Engineer: The target is a phosphocarrier protein from Bacillaceae: MSFVKETVSRVTMTQPNIQSFIWMVHQYEADVFIHKNERKINGKSLLGLVAAFINSGDPITIITTGTDERELLEAVSAFFMGKTPSV

The starting minibinder is: NKKLKKAIKRLLKSLMDATFEFKEEMGDGNEKTFKRLKKIVEKTSKEIEKELEKADNEESEKKVKKKIKKLMKEIMDIFQEAEEEAEKNQ

Predicted starting complex, target first:
């Protein structure tokens, strides 16, 4: 089973943002994928995020799959809305 | 904390997976860079795991977080250097 959300990123993914994102998503067991411009990006992959070049204003689709998929979707959605993740 | 240790182990595994993803994407000729990445991840992961086995305290957690941030920066710098080299050859 999976959760899907379409949104627009309010953040640009820079090295500090990517570090924070990677730390956050690994607190969850579920997988996360981000679709941008027909590319499928593994949200738990450091390489995937560096190569994705996600900028503020980019339309993205967030897809989570796994035990805590709802919680992960909420966390990732909040991140791309510019909110600080709870740790 | 058991949950934190699990999260860190997932993260460290993902960093090693990313180095193998990098190898698959590079093609021939970048074996030296892959071996360098693999060695950095293996060495630093061992250091982080040793720190996790120490007493559960805030100082140990800070050291682990700092080592992970440094490791991710090193990996990202190498990824970006390789990407820049690929653009020059295009």
């Amino acid at each position: 089973m999976s959760f899907v959300k379409e949104t627009v990123s309010r953040v640009t993914m820079t090295q500090p943002n990517i570090q924070s994102f990677i730390w956050m998503v690994h607190q969850y067991e579920a997988d996360v994928f981000i679709h941008k411009n027909e590319r499928k990006i593994n949200g738990k992959s450091l390489l995937g995020l560096v190569a994705a070049f996600i900028n503020s204003g980019d339309p993205i689709t967030i897809i989570t799959t796994g035990t805590d998929e709802r919680e992960l979707l909420e966390a990732v959605s909040a991140f791309f809305m510019g909110k600080t993740p709870s740790v | 904390n058991k949950k934190l240790k699990k999260a860190i182990k997932r993260l460290l595994k993902s960093l090693m997976d990313a180095t193998f993803e990098f190898k698959e994407e590079m093609g021939d000729g970048n074996e030296k860079t892959f071996k360098r990445l693999k060695k950095i991840v293996e060495k630093t992961s061992k250091e982080i795991e040793k720190e996790l086995e120490k007493a559960d305290n805030e100082e140990s957690e800070k050291k682990v977080k700092k080592k992970i941030k440094k490791l991710m920066k090193e990996i990202m710098d190498i990824f970006q250097e390789a990407e820049e080299e690929a653009e020059k050859n295009q």

Where do they meet?

Analyst: Binder helices 1 and 3 cover a mostly helical site, where target Ile22, Trp23, Leu46, Leu47 and Val50 offer nonpolar surface beside polar Gln15, Gln19, His26 and Gln27. All structures and binding effects here come from computation, not measurement.

Engineer: What does p.Leu11Phe/p.Glu25Ala do to the binder?

Analyst: Leu11 rests against target Ile22, Trp23 and His26, while Glu25 grazes Leu47. The variant scores far below the start. Phe11 loses target Trp23, as do binder Leu4 and Ile8, suggesting that the ring crowds helix 1.

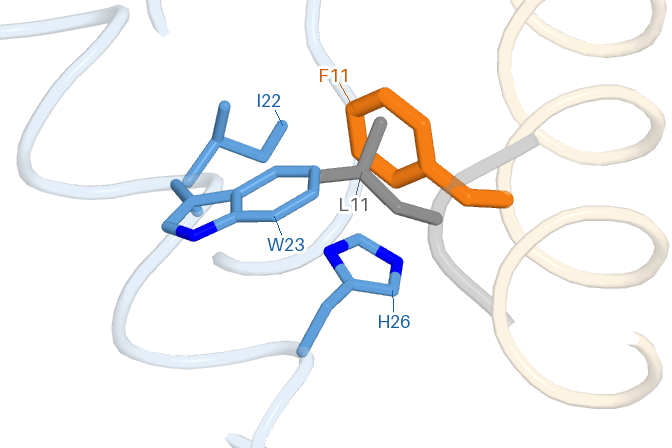
Binder p.Leu11Phe beside target Ile22, Trp23 and His26, with the old side chain gray, the new orange and target residues blue. Each close-up shows one of several predicted models, with close polar atoms joined by dashes; the text counts only contacts that most of the models share.

Engineer: And p.Ala7Ile/p.Met76Ile/p.Gln80Glu?

Analyst: Ala7 touches target Gln27. On helix 3, Met76 lies among target Gln15, Ile18, Gln19, Leu46 and Val50, and Gln80 hydrogen-bonds to Gln15. Predicted binding is reduced. Ile7 keeps its contact, but Glu80 loses the bond and Ile76 misses target Ile18 and Gln19, perhaps lacking methionine's reach.

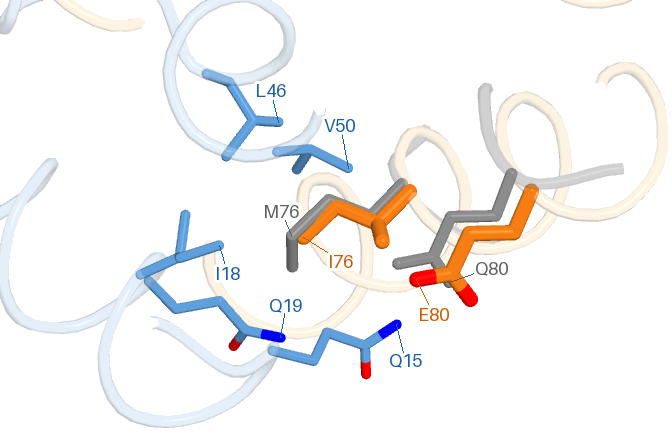
Binder p.Met76Ile/p.Gln80Glu near target Gln15, Ile18, Gln19 and Val50.

Engineer: What about p.Glu25Ser/p.Ile68Leu/p.Met76Glu?

Analyst: Glu25 skims target Leu47, Ile68 meets Trp23, and Met76 reaches Ile18 and Leu46. Computed binding goes down sharply, with no reliable placement of the binder. Burying a carboxylate among nonpolar residues is a plausible cause.

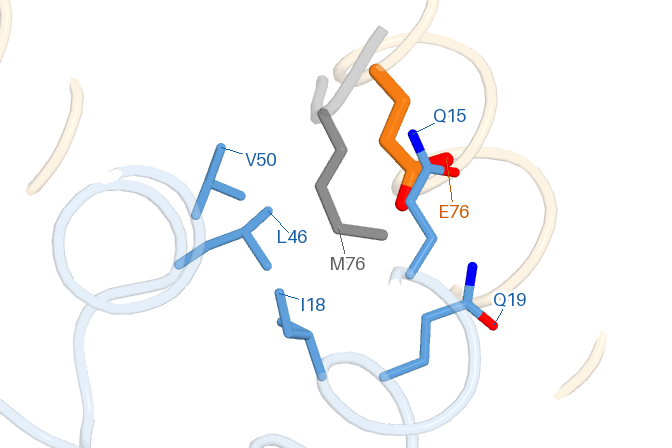
Binder p.Met76Glu, overlaid on the earlier pose, near target Ile18, Leu46 and Val50.

Engineer: How does p.Arg10Phe/p.Met76Arg fare?

Analyst: Arg10 hydrogen-bonds to the target backbone at His26, Gln27 and Tyr28, and Met76 covers the Leu46 patch. This scores far below the start, and its arrangement is uncertain. Phenylalanine cannot donate those bonds, and Arg76 brings charge to a greasy surface, so either could hurt.

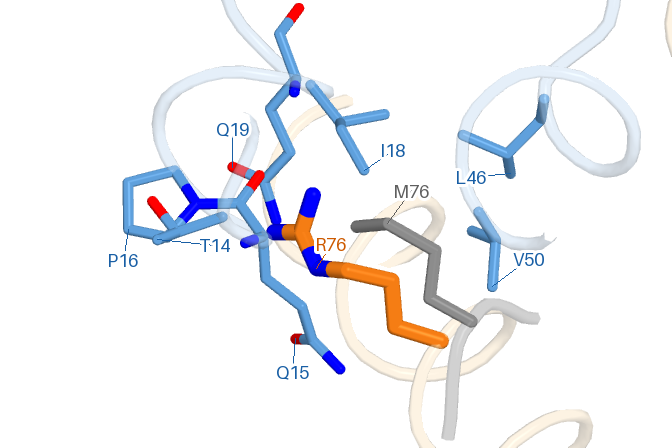
Binder p.Met76Arg, overlaid on the earlier pose, near target Gln15, Ile18 and Leu46.

Engineer: What happens with p.Ser14Thr/p.Phe22Arg/p.Gln80Arg?

Analyst: Ser14 and Gln80 hydrogen-bond to target His26 and Gln15 respectively, and binder Phe22 brushes target Leu47. Predicted binding is greatly reduced. Without a dependable complex, contacts cannot explain why.

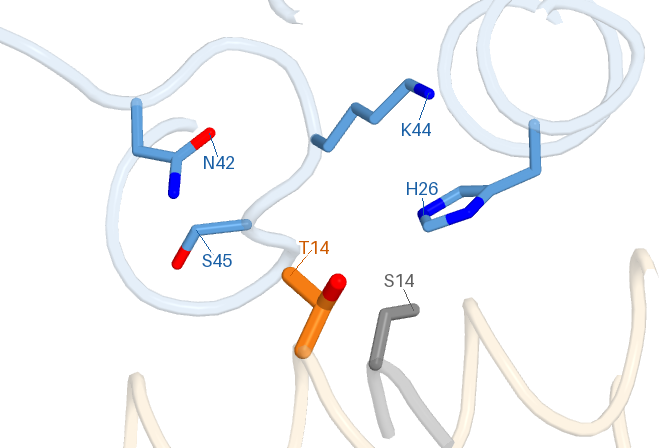
Binder p.Ser14Thr beside target His26, Lys44 and Ser45.

Engineer: And p.Ala7Ile/p.Ile68Phe/p.Met76Arg?

Analyst: The original residues meet target Gln27, Trp23 and the Leu46 patch, in that order. Computed binding goes far down, leaving no trustworthy pose. Charge at binder position 76 is again suspect, though added bulk elsewhere may contribute.

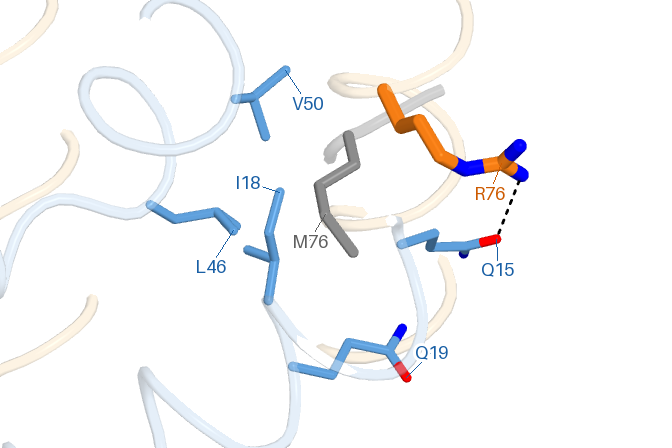
Binder p.Met76Arg among target Ile18, Gln19, Leu46 and Val50.

Engineer: What of p.Ala7Thr/p.Arg10Glu/p.Leu15Tyr?

Analyst: Ala7 and Leu15 contact target Gln27 and Leu46, while Arg10 bonds to the target backbone. The variant scores far below the start. Thr7 adds target His26 and Tyr15 retains Leu46, but Glu10 loses the backbone bonds. An acid probably suits neither those carbonyls nor nearby target Glu29.

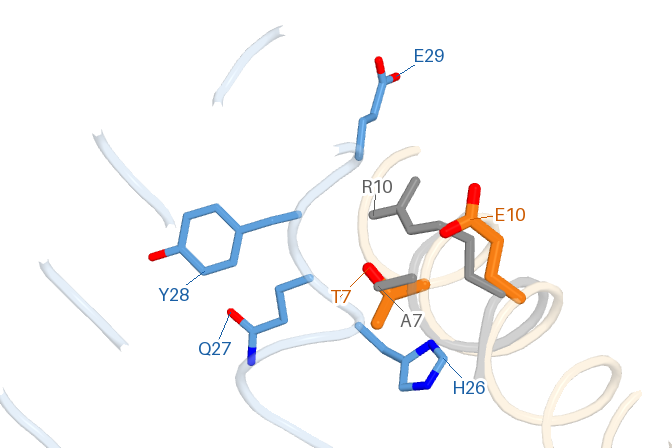
Binder p.Ala7Thr/p.Arg10Glu beside target His26, Gln27, Tyr28 and Glu29.

Engineer: How about p.Ala7Tyr/p.Met76Pro?

Analyst: Ala7 sits by target Gln27, and Met76 spans Ile18 and Val50. Predicted binding is heavily reduced, and no convincing complex emerges. Proline likely disturbs helix 3 while removing a long nonpolar side chain.

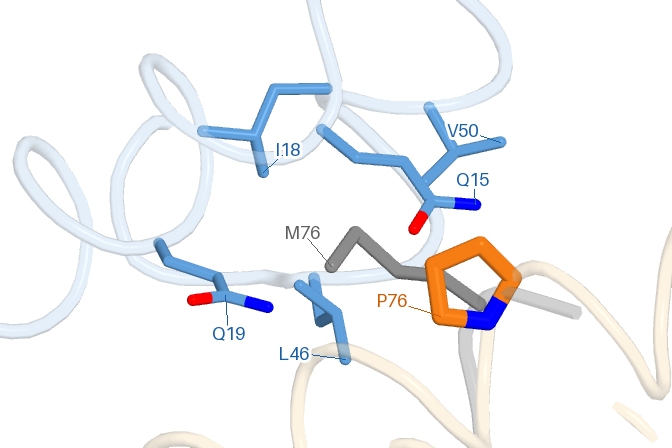
Binder p.Met76Pro, overlaid on the earlier pose, near target Ile18, Leu46 and Val50.

Engineer: And p.Ala7Tyr/p.Ile8Val/p.Lys65Leu?

Analyst: Ala7 meets target Gln27, while Ile8 and Lys65 both lean on Trp23. Computed binding goes down steeply, with the pose unresolved. Tyrosine may fit poorly in this setting, or the shorter side chains may loosen the packing around the tryptophan.

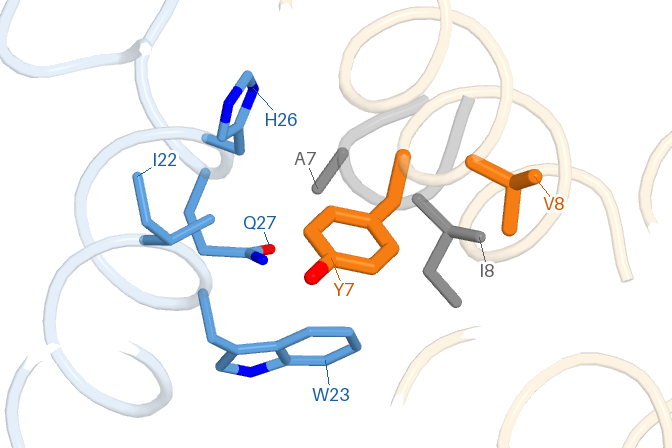
Binder p.Ala7Tyr/p.Ile8Val near target Trp23, His26 and Gln27.

Engineer: What does p.Ala7Thr/p.Lys65Arg/p.Lys69Asp do?

Analyst: Ala7 touches target Gln27, Lys65 lies against Trp23, and Lys69 just reaches Gln19. This scores above the start and becomes the current lead. Thr7 contacts target Trp23, His26 and Gln27, and Arg65 keeps Trp23. Asp69 hydrogen-bonds to Trp23 and has a backbone-mediated bond with Gln19. Binder Met72 also gains target Trp23, while Ala18 and Ile75 gain Leu47. Enclosing the indole and offering its NH an acceptor may help, but no substitution is isolated.

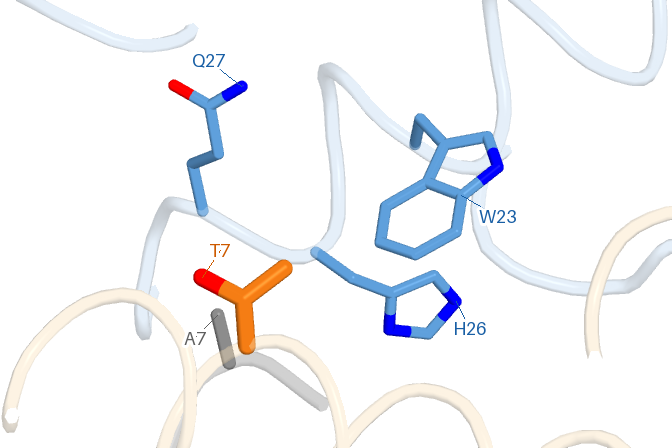
Binder p.Ala7Thr beside target Trp23, His26 and Gln27.

Engineer: From that lead, what about p.Thr7Phe/p.Arg65Ile/p.Asp69Trp?

Analyst: All three existing residues contact target Trp23. Predicted binding is greatly reduced. The binder shifts: Phe7 meets target Ile22, Trp23 and His26, Trp69 meets Gln15, Gln19 and Ile22, and Ile65 has no stable partner. The large rings probably force a poorer seating.

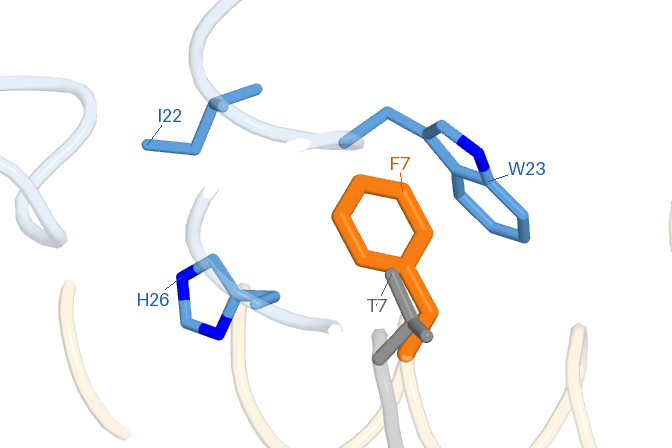
Binder p.Thr7Phe near target Ile22, Trp23 and His26, with the old binder overlaid on the new pose.

Engineer: And p.Ala18Val/p.Asp69Leu?

Analyst: Ala18 touches target Leu47, and Asp69 bonds with Gln19 and Trp23. Predicted binding is essentially unchanged, so the current lead stays. Val18 keeps its contact, and Leu69 retains the Gln19 bond while trading target Trp23 for Val87. A new bond from binder Ser14 to the target Lys44 backbone may compensate.

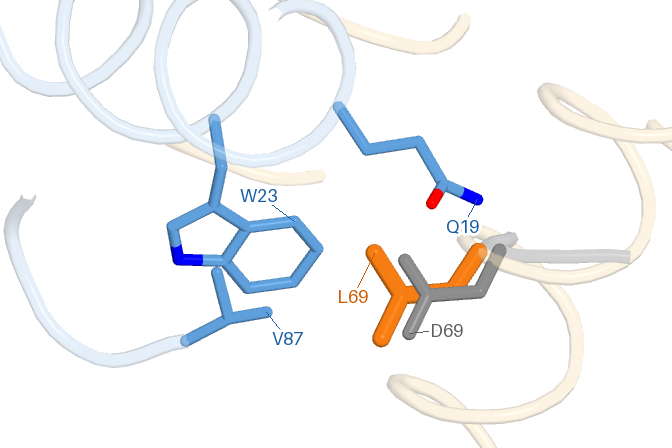
Binder p.Asp69Leu near target Gln19, Trp23 and Val87.

Engineer: How does p.Phe79Tyr/p.Gln80Leu fare?

Analyst: Phe79 covers target Leu47, Val50 and Ala51, while Gln80 touches Val50 and bonds to Gln15. Computed binding goes up, making this the current lead. Tyr79 keeps the same partners, and Leu80 keeps Val50 without the bond. Leucine may suit that nonpolar surface better, though tyrosine could also be responsible.

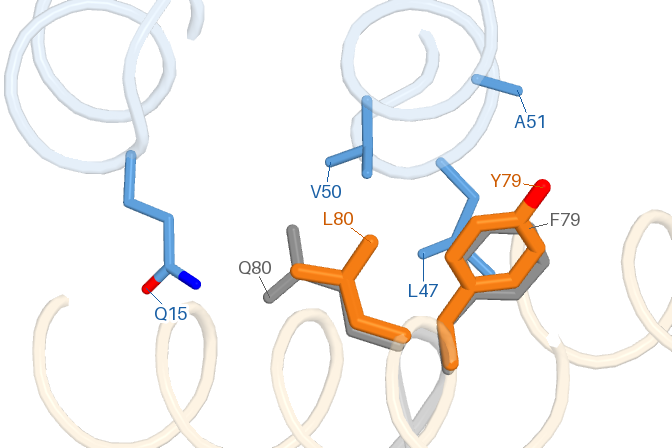
Binder p.Phe79Tyr/p.Gln80Leu beside target Gln15, Leu47, Val50 and Ala51.

Engineer: What about p.Ile8Ser/p.Leu11Val/p.Glu25Leu?

Analyst: Ile8 and Leu11 flank target Trp23, and Glu25 has no lasting contact. The variant scores about level with the current lead and is not kept. Ser8 and Val11 preserve their partners. Leu25 reaches target Leu47 and Ala51, but binder Ala18 loses Leu47, so the effects may cancel.

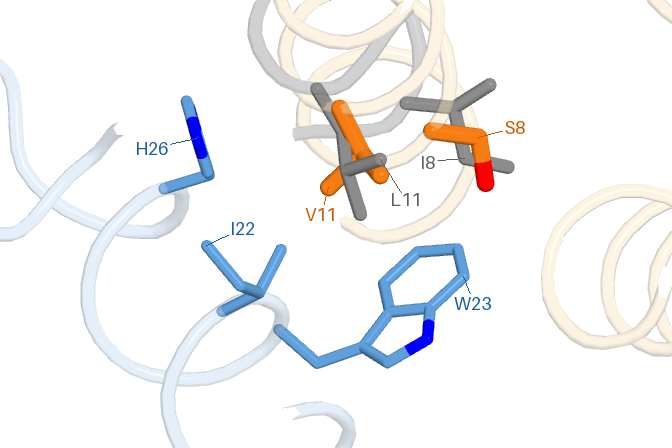
Binder p.Ile8Ser/p.Leu11Val beside target Ile22, Trp23 and His26.

Engineer: And p.Ala18Lys/p.Met72Arg?

Analyst: Ala18 faces target Leu47, and Met72 nestles among Gln19, Ile22, Trp23 and Leu46. Computed binding goes far down, with no credible pose. Both substitutions put charge against nonpolar surface, where shedding water is probably costly.

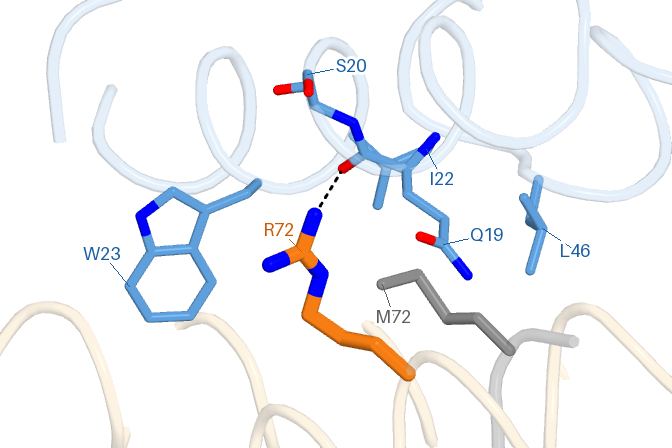
Binder p.Met72Arg among target Gln19, Ile22, Trp23 and Leu46.

Engineer: What happens with p.Ile8Ser/p.Leu11Val/p.Glu21Asp?

Analyst: Ile8 and Leu11 touch target Trp23, and Glu21 hydrogen-bonds to Ser45. Predicted binding is about unchanged, and the current lead stands. Ser8 and Val11 hold their contacts, while Asp21 keeps the bond and adds target Leu47. The shorter acid apparently reaches far enough.

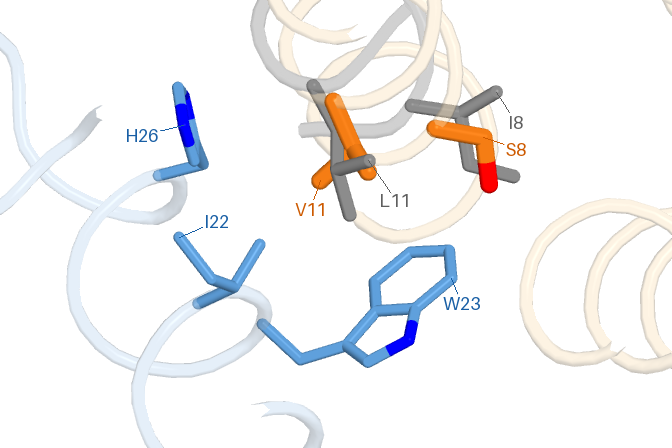
Binder p.Ile8Ser/p.Leu11Val facing target Ile22, Trp23 and His26.

Engineer: How about p.Arg10Gln/p.Asp69Arg?

Analyst: Arg10 bonds to the backbone of target His26 and Gln27, and Asp69 to Gln19 and Trp23. This scores far below the current lead. Both replacements merely graze the target. Since leucine is tolerated at 69, the likelier causes are losing Arg10 or placing arginine at 69, rather than losing aspartate itself.

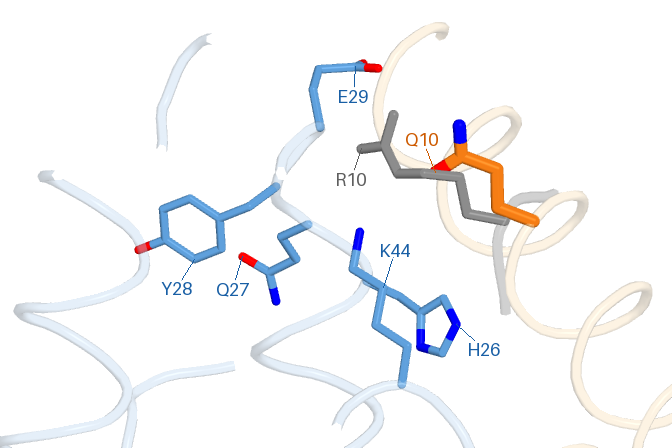
Binder p.Arg10Gln near target His26, Gln27 and Glu29.

Engineer: And p.Leu11Val/p.Glu25Leu?

Analyst: Leu11 meets target Ile22, Trp23 and His26, while Glu25 lacks a steady partner. Computed binding stays about level, so neither substitution carries forward. Val11 keeps those contacts, and Leu25 adds target Leu47 and Ala51 as binder Ala18 loses Leu47. The similar result with Ser8 included suggests that Ile8's bulk matters little here.

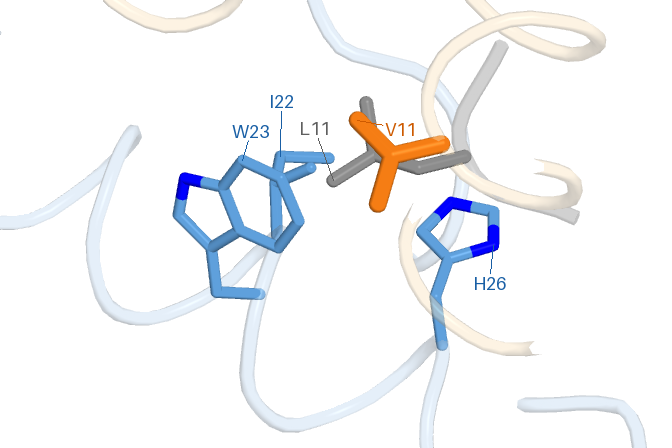
Binder p.Leu11Val beside target Ile22, Trp23 and His26.

Engineer: What does p.Thr7Tyr/p.Arg10Ser/p.Met76Gln do?

Analyst: Thr7 touches target Trp23, His26 and Gln27, Arg10 bonds to the adjacent backbone, and Met76 covers the Leu46 patch. Predicted binding is reduced. Tyr7 loses target Trp23, Ser10 bonds only to His26, and Gln76 bonds to Gln19 but loses Ile18. The new polar contacts seem not to repay those losses.

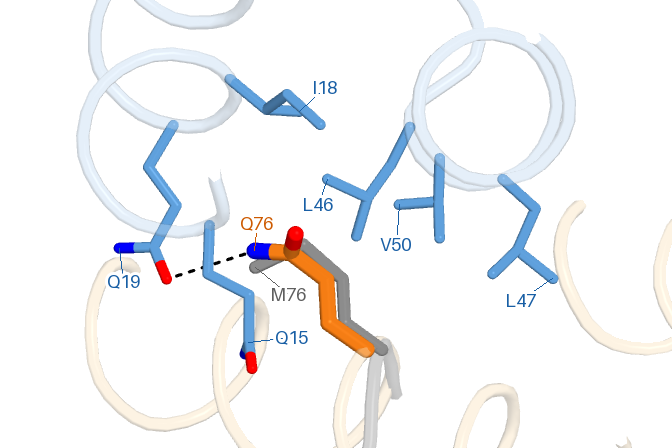
Binder p.Met76Gln among target Gln15, Ile18, Gln19 and Leu46.

Engineer: Which design comes out best?

Analyst: The one carrying p.Ala7Thr/p.Lys65Arg/p.Lys69Asp/p.Phe79Tyr/p.Gln80Leu, which scores above the start and has a confidently predicted interface: NKKLKKTIKRLLKSLMDATFEFKEEMGDGNEKTFKRLKKIVEKTSKEIEKELEKADNEESEKKVRKKIDKLMKEIMDIYLEAEEEAEKNQ

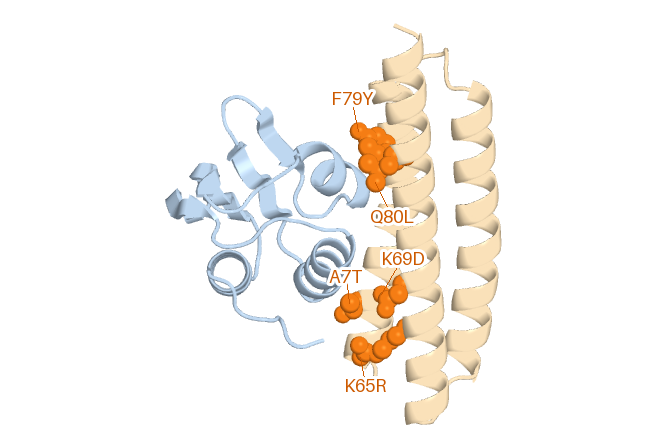
The whole final complex, with the target pale blue, the binder pale orange and side chains differing from the start as orange spheres.

Engineer: So what does this target want from a binder?

Analyst: The predictions favor long nonpolar side chains at binder positions 72 and 76, over the surface around target Leu46, and Arg10 donating hydrogen bonds to the target backbone. Around target Trp23 they favor Thr7, Arg65 and Asp69 as a group, with leucine or valine at binder position 11. By target Val50 they favor Tyr79 with Leu80. Binder Ser14 and an acid at 21 supply bonds to target His26 and Ser45.

Variants fare poorly with charge at binder 72 or 76, proline at 76, a replaced Arg10, or aromatic rings at 7 or 11. Because the substitutions come in combinations, each of these preferences remains an inference.